# An antibody Fv against subunit F of Na(+)-translocating NADH-quinone reductase

The surface covered by this antibody has a hydrophobic centre, formed by methionine, leucine and phenylalanine side chains from several strands and a helix. Around it lie an exposed strand edge, lysine-rich loops and a few glutamates. The target is subunit F of Na(+)-translocating NADH-quinone reductase from Bacteroidota, possibly a single domain of it.

Target sequence: MNIVGRELEADGFEFMAVNSKPKKNPQFMCLKEKKLHFIVVRNVVYPKNPRAYDTVFMKKMKENAEKFEARAYYAGVGLSNATDQKLPVSLNEDYVVDYDGLIEV

Starting design: VH: EVQLVQSGAEVKKPGSSVKVSCKASGGIFSDYIISWVRQAPGQGLEWMGGYWIFSDGSNYAQKFQGRVTITADESTSTAYMELSSLRSEDTAVYYCARLIIAHGEVDGFVALYLEYWGQGTLVTVSS VL: DIQMTQSPSSLSASVGDRVTITCRASQSIDSDLNWYQQKPGKAPKLLIYDASSLQSGVPSRFSGSGSGTDFTLTISSLQPEDFATYYCQQSYSFPWTFGQGTKLEIK

In silico complex, binder last:
């Protein structure tokens, strides 16, 4: 969540709103160059592919975005244990982030 | 047709809080984006923040961050604005308004404007 | 914050006059400029959005122009119901800001 928001801000996005509730979507509703973006963020733990998203859910998000003249995007944030990627990721241990930007749906 | 009806005028002491309601009718409430705008006596308009009903997403003007909370109740189609730690300079008429996102002239561009407004709620803060 | 400065602050005019109100932004806001009309004791009413697009139900005597920093609202032939205060508002950057208003009075 924080890495996606920071990268959006650095890339010149203006936040119209940020999601304040767990389990609510999208996480970001923001503008860049007069274009409205709905951005769904998911934390994805190794070995799952952070670039692979739930296509049924994201199709629904795309339909909702179109109601507001917006385009829908997926931001997958990969997480893995910094010591050994086969070990679980936990709050008390170092981890590595794998994030490669927005995917338009 | 979309209508926004606000709660009645309030008189408050400094340091207290006020919660103004904005009941919507017409359209689909979950698709609403509500802004709150205030106007001090004899003064211009000041945007306070916005709230997206379907996502519970919010954005507050920095001036009000930490003092304002915008919420909604879908079961009653009502939005709320709560302003805490009131001061005399918070004396104003408070408006709710629905933000419209329209297709702009260039493909993919949007235009943003406040089309539907409530009647306003006078909040007076006096010691 | 983007400051919006309207000119004049007030003016007197007669029915049938052509009236021009200007709005200047402290930085470029492209075409992200709206105009509102407000009568005493009433909520603002949208007239023009996106600098020049006329809102549905607004008489064609109202028009808007400009881009970048300088914007104009024009009323081609003033009617009795047009005596009100007019506000510009930028929607380019948060927080959204309004001009200080222009009060239009009957002469």
């Amino acid at each position: 969540m924080n890495i996606v928001g920071r990268e959006l801000e650095a890339d010149g996005f203006e936040f119209m709103a940020v999601n304040s509730k767990p389990k609510k979507n999208p996480q970001f509703m923001c503008l860049k160059e007069k274009k409205l973006h709905f951005i769904v963020v998911r934390n994805v733990v190794y070995p799952k592919n952070p670039r692979a998203y739930d296509t049924v859910f994201m199709k629904k998000m795309k339909e909702n975005a179109e109601k507001f003249e917006a385009r829908a995007y997926y931001a997958g944030v990969g997480l893995s244990n910094a010591t050994d990627q086969k070990l679980p990721v936990s709050l008390n241990e170092d981890y590595v982030v794998d994030y490669d930007g927005l995917i338009e749906v | 047709e979309v209508q926004l009806v606000q709660s009645g005028a309030e008189v408050k002491k400094p340091g207290s809080s006020v919660k103004v309601s904005c009941k919507a009718s017409g359209g689909i409430f979950s698709d609403y984006i509500i802004s709150w705008v205030r106007q001090a006596p004899g003064q211009g308009l000041e945007w306070m923040g916005g709230y997206w009903i379907f996502s519970d997403g919010s954005n507050y003007a920095q001036k009000f961050q930490g003092r304002v909370t915008i919420t909604a109740d879908e079961s009653t189609s009502t939005a709320y604005m709560e302003l805490s730690s009131l001061r005399s300079e918070d004396t104003a008429v408070y408006y709710c308004a629905r933000l419209i996102i329209a297709h702009g002239e260039v493909d993919g561009f949007v235009a943003l404007y406040l089309e539907y407004w409530g009647q306003g709620t006078l909040v007076t803060v006096s010691s | 914050d983007i400051q919006m400065t309207q000119s004049p602050s007030s003016l007197s005019a007669s029915v049938g006059d052509r009236v021009t109100i200007t709005c200047r932004a402290s930085q470029s806001i492209d075409s992200d400029l709206n105009w509102y009309q407000q009568k005493p004791g009433k909520a603002p009413k949208l007239l023009i959005y996106d600098a020049s697009s006329l809102q549905s139900g607004v008489p064609s005597r109202f028009s808007g122009s400009g881009s970048g920093t300088d914007f104009t609202l024009t009323i081609s032939s003033l009617q009795p119901e047009d005596f009100a205060t007019y506000y510009c508002q930028q929607s380019y950057s948060f927080p959204w800001t309004f001009g200080q208003g222009t009060k239009l009075e009957i002469k």

All structures and binding changes described here are computed from predicted interfaces, and none is measured. Antibody residues carry H: or L: for the heavy or light chain and are numbered sequentially along each chain, while target residues have no prefix. Each variant is built on, and compared with, the best design so far, called the current lead.

In the starting model, H:Trp52 and H:Phe54 of CDR-H2 cover the patch around Met29, Phe38 and Phe68, and H:Ser58 pairs its backbone with Val18. CDR-H3 reaches Met16, Leu36, Glu69 and the Lys34 loop. At the rim, H:Asp31 forms a salt bridge with Lys67, and L:Asp32 forms one with Lys34.

## Around Met16 and the hydrophobic centre

Changing L:Phe94 to Tyr is probably neutral for predicted binding. Both rings in this CDR-L3 position lie against Phe15 and Met16, and the backbone hydrogen bond to Glu14 persists. The added hydroxyl finds no partner on the target, so it appears tolerated without contributing. The starting design remains the current lead.

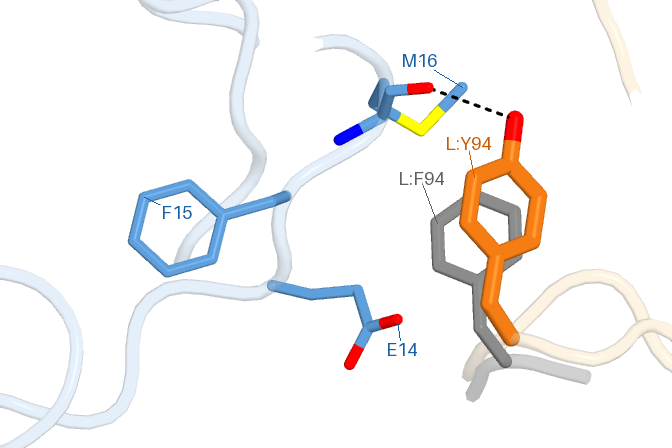
L:Phe94 to Tyr beside Glu14, Phe15 and Met16, with the old side chain in gray, the new one in orange and target residues in blue. Each close-up shows one of several predicted models, with close polar atoms joined by dashes; the text follows the consensus of the predictions, so the two can differ.

The variant combining H:Trp52 to Phe, H:Ser58 to Thr and H:Ile100 to Val looks neither better nor worse than the current lead in the model. H:Phe52 reaches the same residues as the tryptophan: Met16, Ala17, Met29, Phe38 and Phe68. The bond from H:58 to Val18 runs between backbones and survives the swap, while H:100 has no lasting target contact in either form. A smaller aromatic ring seems adequate in this combination, but none of these substitutions is kept.

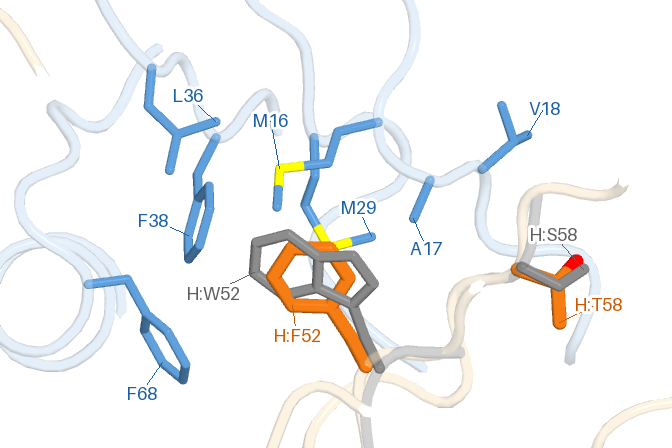
H:Trp52 to Phe and H:Ser58 to Thr, with target residues including Met16, Val18, Met29, Phe38 and Phe68.

In the computational screen, H:Ile101 to Pro is predicted to weaken binding greatly. The isoleucine rests on Leu36 and Phe68, whereas the proline meets Met29 in a different binding pose. Proline restricts the backbone and lacks an amide hydrogen, so it may reshape CDR-H3 as well as removing a well-placed hydrophobic side chain.

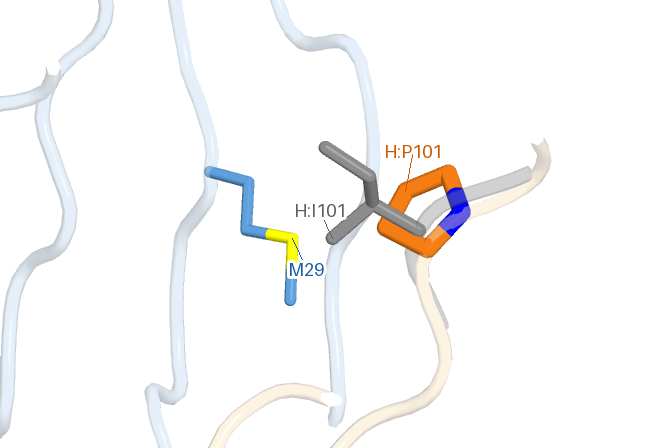
H:Ile101 to Pro near Met29, with the old binder laid onto the new pose.

Introducing H:Leu112 to Trp is expected to lower binding sharply. The leucine sits against Met16, but with tryptophan the model cannot place the antibody reliably, so there are no new contacts to interpret. A plausible reading is that the indole is too bulky for this space.

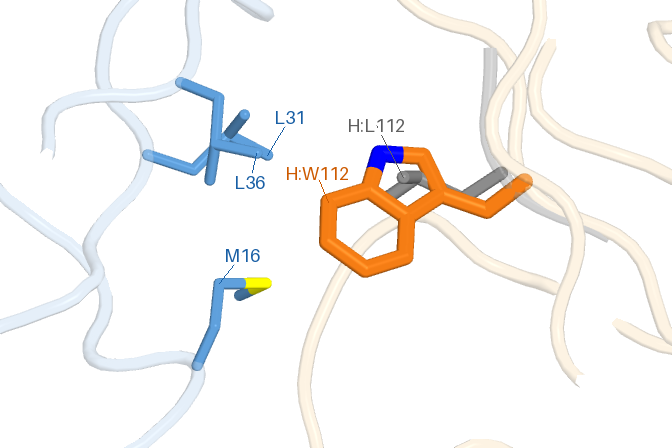
H:Leu112 to Trp with Met16, Leu31 and Leu36.

## The Lys34 loop and the strand edge

Against the target, the L:Asp32 to Tyr variant is predicted to perform worse than the current lead. The salt bridge to Lys34 gives way to simple contact with the ring, and L:Asp30 loses touch with the same lysine. A bulky neutral residue probably suits this positive site less well than an acid does.

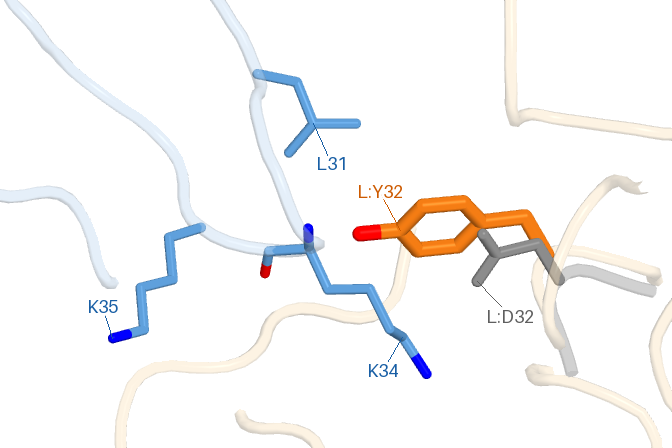
L:Asp32 to Tyr with Leu31, Lys34 and Lys35.

Following H:Gly57 to Ala together with L:Tyr92 to Thr, the modelled complex is more stable, and this variant becomes the current lead. The glycine only skims the target, while the alanine settles against Asn19. L:92 stays at the fringe of Glu14 with either side chain. Nearby, the backbone of H:Asp56 gains a hydrogen bond to Lys21, and L:Asp50 gains a salt bridge to Lys34, although H:His103 loses its bond to Glu69. With both substitutions made at once, the gain cannot be assigned to either.

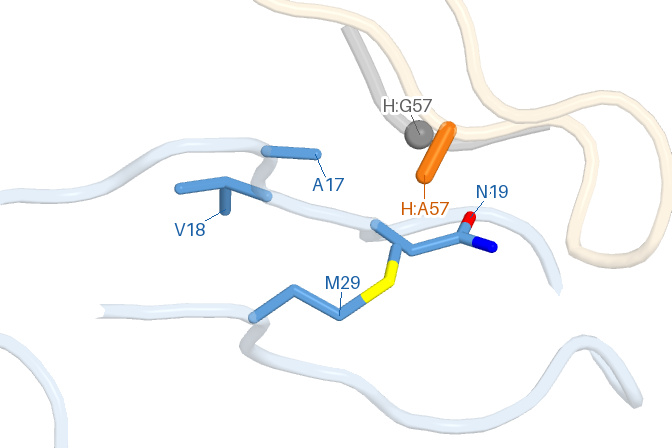
H:Gly57 to Ala with Ala17, Val18, Asn19 and Met29.

Combining H:Asn59 to Arg, H:Val110 to Glu and H:Leu112 to Met probably gives a far worse binder, according to the model. No dependable pose emerges. In the current lead, H:Asn59 hydrogen-bonds to the Phe15 backbone, H:Val110 pairs its backbone with Lys34 and touches Glu69, and H:Leu112 meets Met16. A glutamate beside Glu69 could be repelled, and arginine may be too long for the strand edge, but these effects cannot be separated.

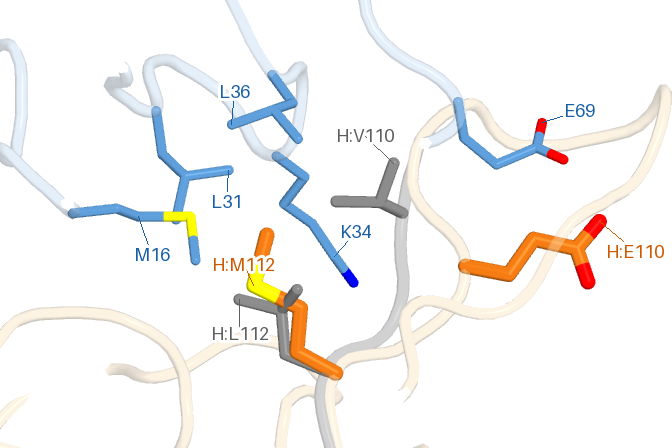
H:Val110 to Glu and H:Leu112 to Met near Met16, Lys34 and Glu69, with the variant laid onto the earlier design's pose.

The variant with H:Asn59 to Ile and H:Val110 to Arg looks like a much worse binder in the prediction. Isoleucine keeps the Met16 contact but has no polar side-chain group to bond with the Phe15 backbone. Arginine loses the backbone pairing with Lys34 and the contact with Glu69. The light chain also gives up the L:Asp50 salt bridge and the bond from L:Ser93 to Glu14. Variants with either charge at H:110 thus fare badly, which suggests a preference for a compact neutral residue, though both also change H:59.

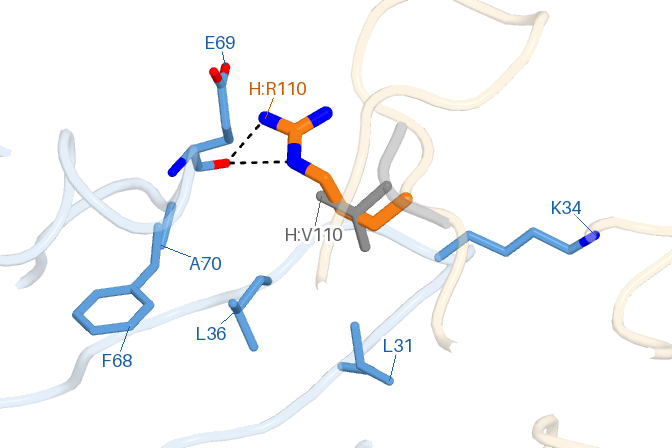
H:Val110 to Arg with target residues including Leu31, Lys34, Leu36 and Glu69.

In the screen, L:Asp32 to Glu is predicted to leave binding about unchanged, and it is not carried forward. The longer acid still touches Lys34 but forms no salt bridge. L:Asp50 loses its bridge too, while L:Asp30 regains contact. Since glutamate is tolerated and tyrosine is not, negative charge near Lys34, or modest size, may matter more than any particular ion pair.

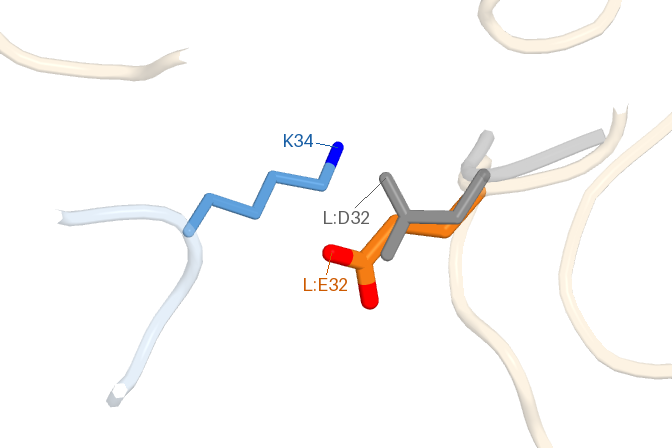
L:Asp32 to Glu beside Lys34.

## Phe68, Glu69 and the neighbouring loops

Introducing H:Phe54 to Gly, H:Ser55 to Ala and H:Asn59 to Tyr is expected to lower binding substantially. Glycine gives up the ring's contacts with Pro26, Met29, Phe38 and Phe68. H:Ala55 retains the backbone bond to Asn19 and adds contact with Met29, while H:Tyr59 stays on Met16 without bonding to Phe15. Uncovering the hydrophobic patch is a likely cost, and so is losing the asparagine's hydrogen bond.

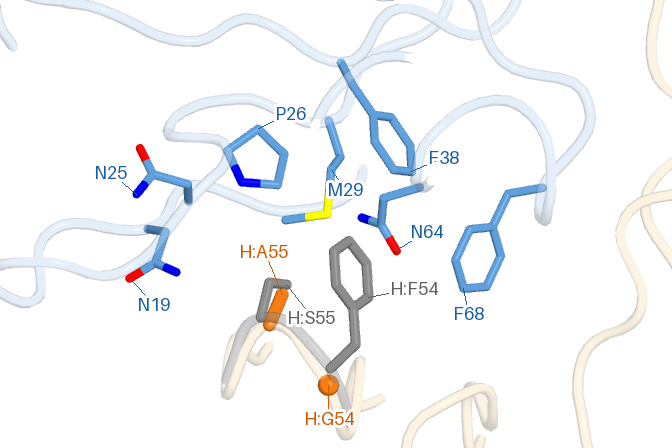
H:Ser55 to Ala and H:Phe54 to Gly, with target residues including Asn19, Pro26, Met29, Phe38 and Phe68.

The H:His103 to Ile variant performs far worse against the target than the current lead in the calculation. Histidine only brushes Glu69 here, and isoleucine makes closer contact. However, H:Ile101 leaves Phe68, H:Val110 shifts from Glu69 toward Lys34, and the L:Asp50 salt bridge disappears. A branched nonpolar group beside a carboxylate may unsettle the whole loop, so even a residue with little direct contact can matter.

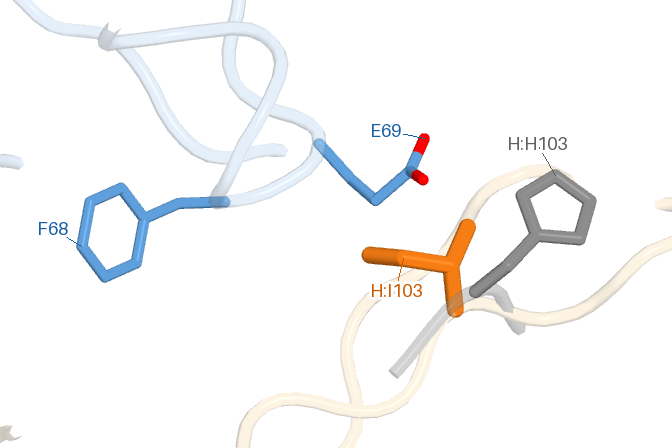
H:His103 to Ile with Phe68 and Glu69.

Following H:His103 to Tyr, L:Asp50 to Gly and L:Phe94 to Leu, the predicted complex is much less stable. The tyrosine gains hydrogen bonds to the backbones of Leu36 and Glu69. Against that, glycine removes a salt bridge to Lys34, and L:Leu94 keeps Met16 but loses Phe15 and the backbone bond to Glu14. H:Val110 also loses its pairing with Lys34, and H:Ile101 again leaves Phe68. The new bonds apparently do not repay these losses, and no single substitution can be blamed.

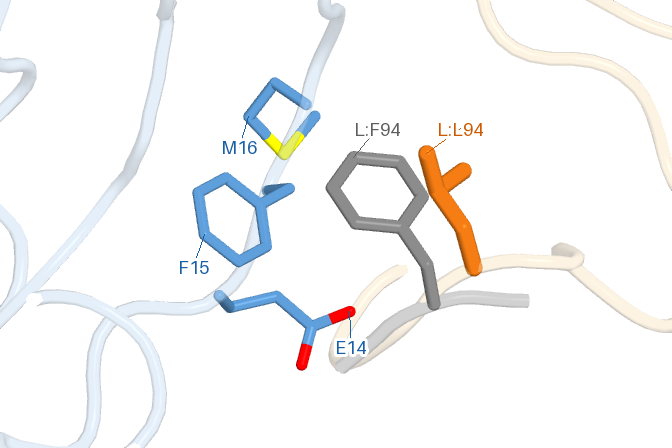
L:Phe94 to Leu with Glu14, Phe15 and Met16.

Combining H:Gly108 to Arg, H:Phe109 to Pro and L:Asp30 to Glu probably yields a worse binder in the model. H:108 and L:30 remain marginal to the interface, while proline keeps the phenylalanine's contact with Lys34 but loses Lys35. Further back, H:Ile101 comes away from Leu36 and Phe68, and H:Val110 from Glu69. Replacing a flexible glycine and adding an adjacent proline may distort CDR-H3, and arginine brings positive charge toward the lysines.

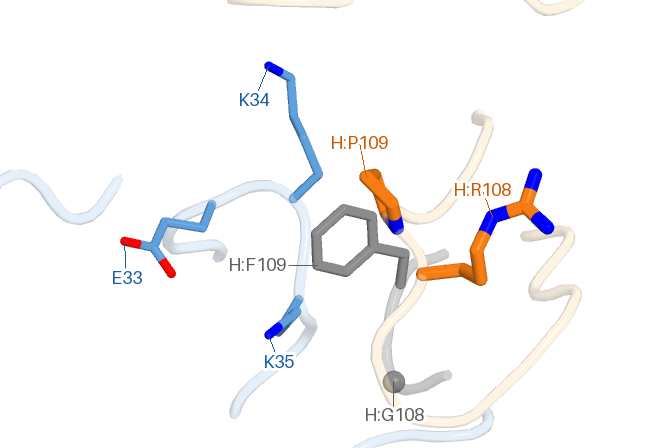
H:Phe109 to Pro and H:Gly108 to Arg with Glu33, Lys34 and Lys35.

## The Asn19 to Pro26 stretch and the helix

The variant with H:Ser55 to Thr, H:Asp56 to Glu and H:Phe109 to Asn looks like a better binder in the prediction and becomes the current lead. Threonine keeps the backbone bond to Asn19 and adds contact with Pro26 and Met29. H:Phe54 leaves those residues and moves toward Asn64 and Lys67 on the helix. Aspartate at H:56 forms a salt bridge with Lys21 alone, whereas the longer glutamate bridges both Lys21 and Lys24. H:Asn109 stays against Lys34 and hydrogen-bonds to Lys35, a polar match for a polar loop. Each change is chemically plausible, but the credit belongs to the set.

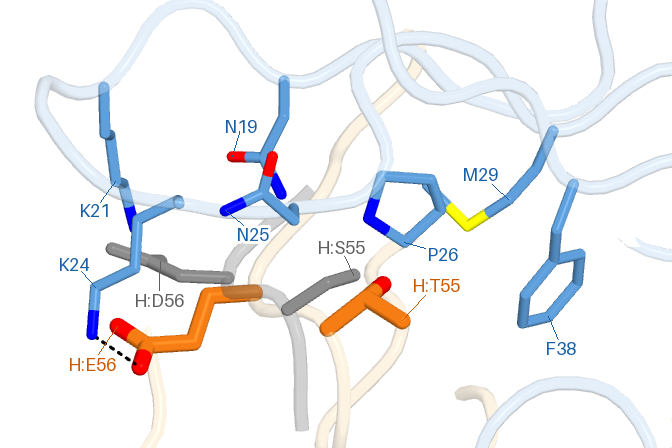
H:Ser55 to Thr and H:Asp56 to Glu, with target residues including Asn19, Lys21, Lys24, Pro26 and Met29.

The screen predicts that H:Ala57 to Gly strengthens binding, and this variant takes over as the current lead. Alanine lies against Ala17, Val18, Asn19 and Met29, which glycine only grazes, but H:Thr55 now reaches Phe38. Removing the methyl group may let the remodelled loop seat better. This reverses part of an earlier improvement, so either that gain came from L:Thr92 or the preference at H:57 depends on its neighbours.

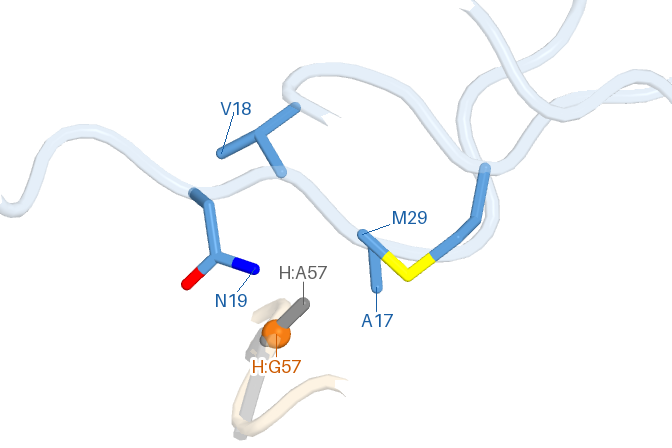
H:Ala57 to Gly with Ala17, Val18, Asn19 and Met29.

Introducing H:Asp31 to Lys, H:Phe54 to Met and H:Gly57 to Ser is expected to lower binding steeply. The model finds no trustworthy arrangement for the complex, so any explanation rests on the old contacts. Lysine replaces the salt-bridge partner of Lys67 with a like charge, methionine removes the ring that meets Asn64, Lys67 and Phe68, and serine puts a side chain back at H:57. Any of these could contribute, and the current lead stands.

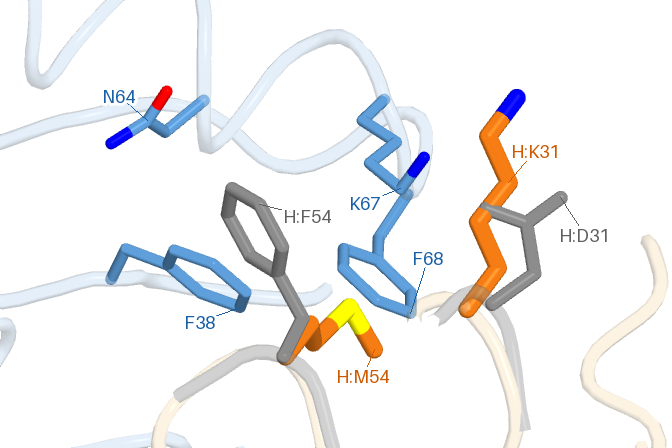
H:Phe54 to Met and H:Asp31 to Lys near Phe38, Asn64, Lys67 and Phe68, with the variant laid onto the earlier design's pose.

## What the target wants from a binder

The best design overall carries H:Ser55 to Thr, H:Asp56 to Glu, H:Phe109 to Asn and L:Tyr92 to Thr, with H:57 back at glycine. It is predicted to bind far better than the starting design, and its interface is modelled with confidence.

Final design: VH: EVQLVQSGAEVKKPGSSVKVSCKASGGIFSDYIISWVRQAPGQGLEWMGGYWIFTEGSNYAQKFQGRVTITADESTSTAYMELSSLRSEDTAVYYCARLIIAHGEVDGNVALYLEYWGQGTLVTVSS VL: DIQMTQSPSSLSASVGDRVTITCRASQSIDSDLNWYQQKPGKAPKLLIYDASSLQSGVPSRFSGSGSGTDFTLTISSLQPEDFATYYCQQSTSFPWTFGQGTKLEIK

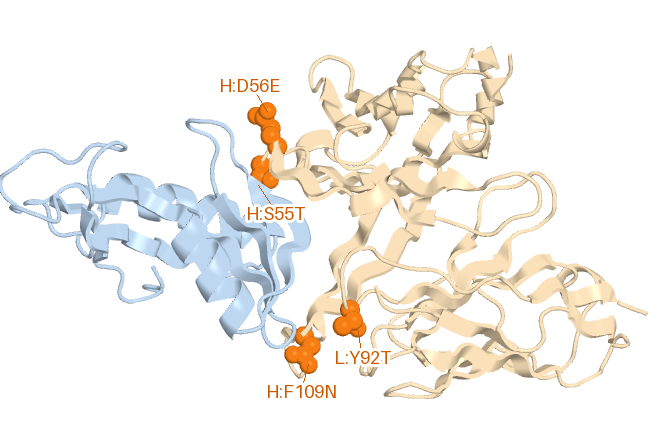
The whole final complex, with the target in pale blue, the binder in pale orange and side chains that differ from the start as orange spheres.

The predictions favor a hydrophobic centre with aromatic rings at H:52 and H:54, covering Met29, Phe38 and Phe68 between them. Around Met16 they favor moderate aliphatic residues at H:101 and H:112, with Phe or Tyr at L:94. Along the strand edge, the preferred design keeps the backbone pairing of H:58 with Val18 and the hydrogen bonds of H:Asn59. Threonine at H:55 works best with glycine at H:57.

At the rim, the predictions favor acids or polar groups facing the lysines: H:Asp31 for Lys67, H:Glu56 for Lys24, Asp or Glu at L:32 for Lys34, and H:Asn109 for Lys35. They also favor keeping H:Val110, whose backbone pairs with Lys34, and H:His103 beside Glu69.

The clearest things to avoid, from single substitutions, are proline at H:101, tryptophan at H:112, isoleucine at H:103 and tyrosine at L:32. Replacing H:Phe54 or H:Asn59, charging H:110 and turning H:31 positive are also disfavored, though only in combination with other changes. Added contact alone is a poor guide on this surface, because a local gain can come with losses across the rest of a loop.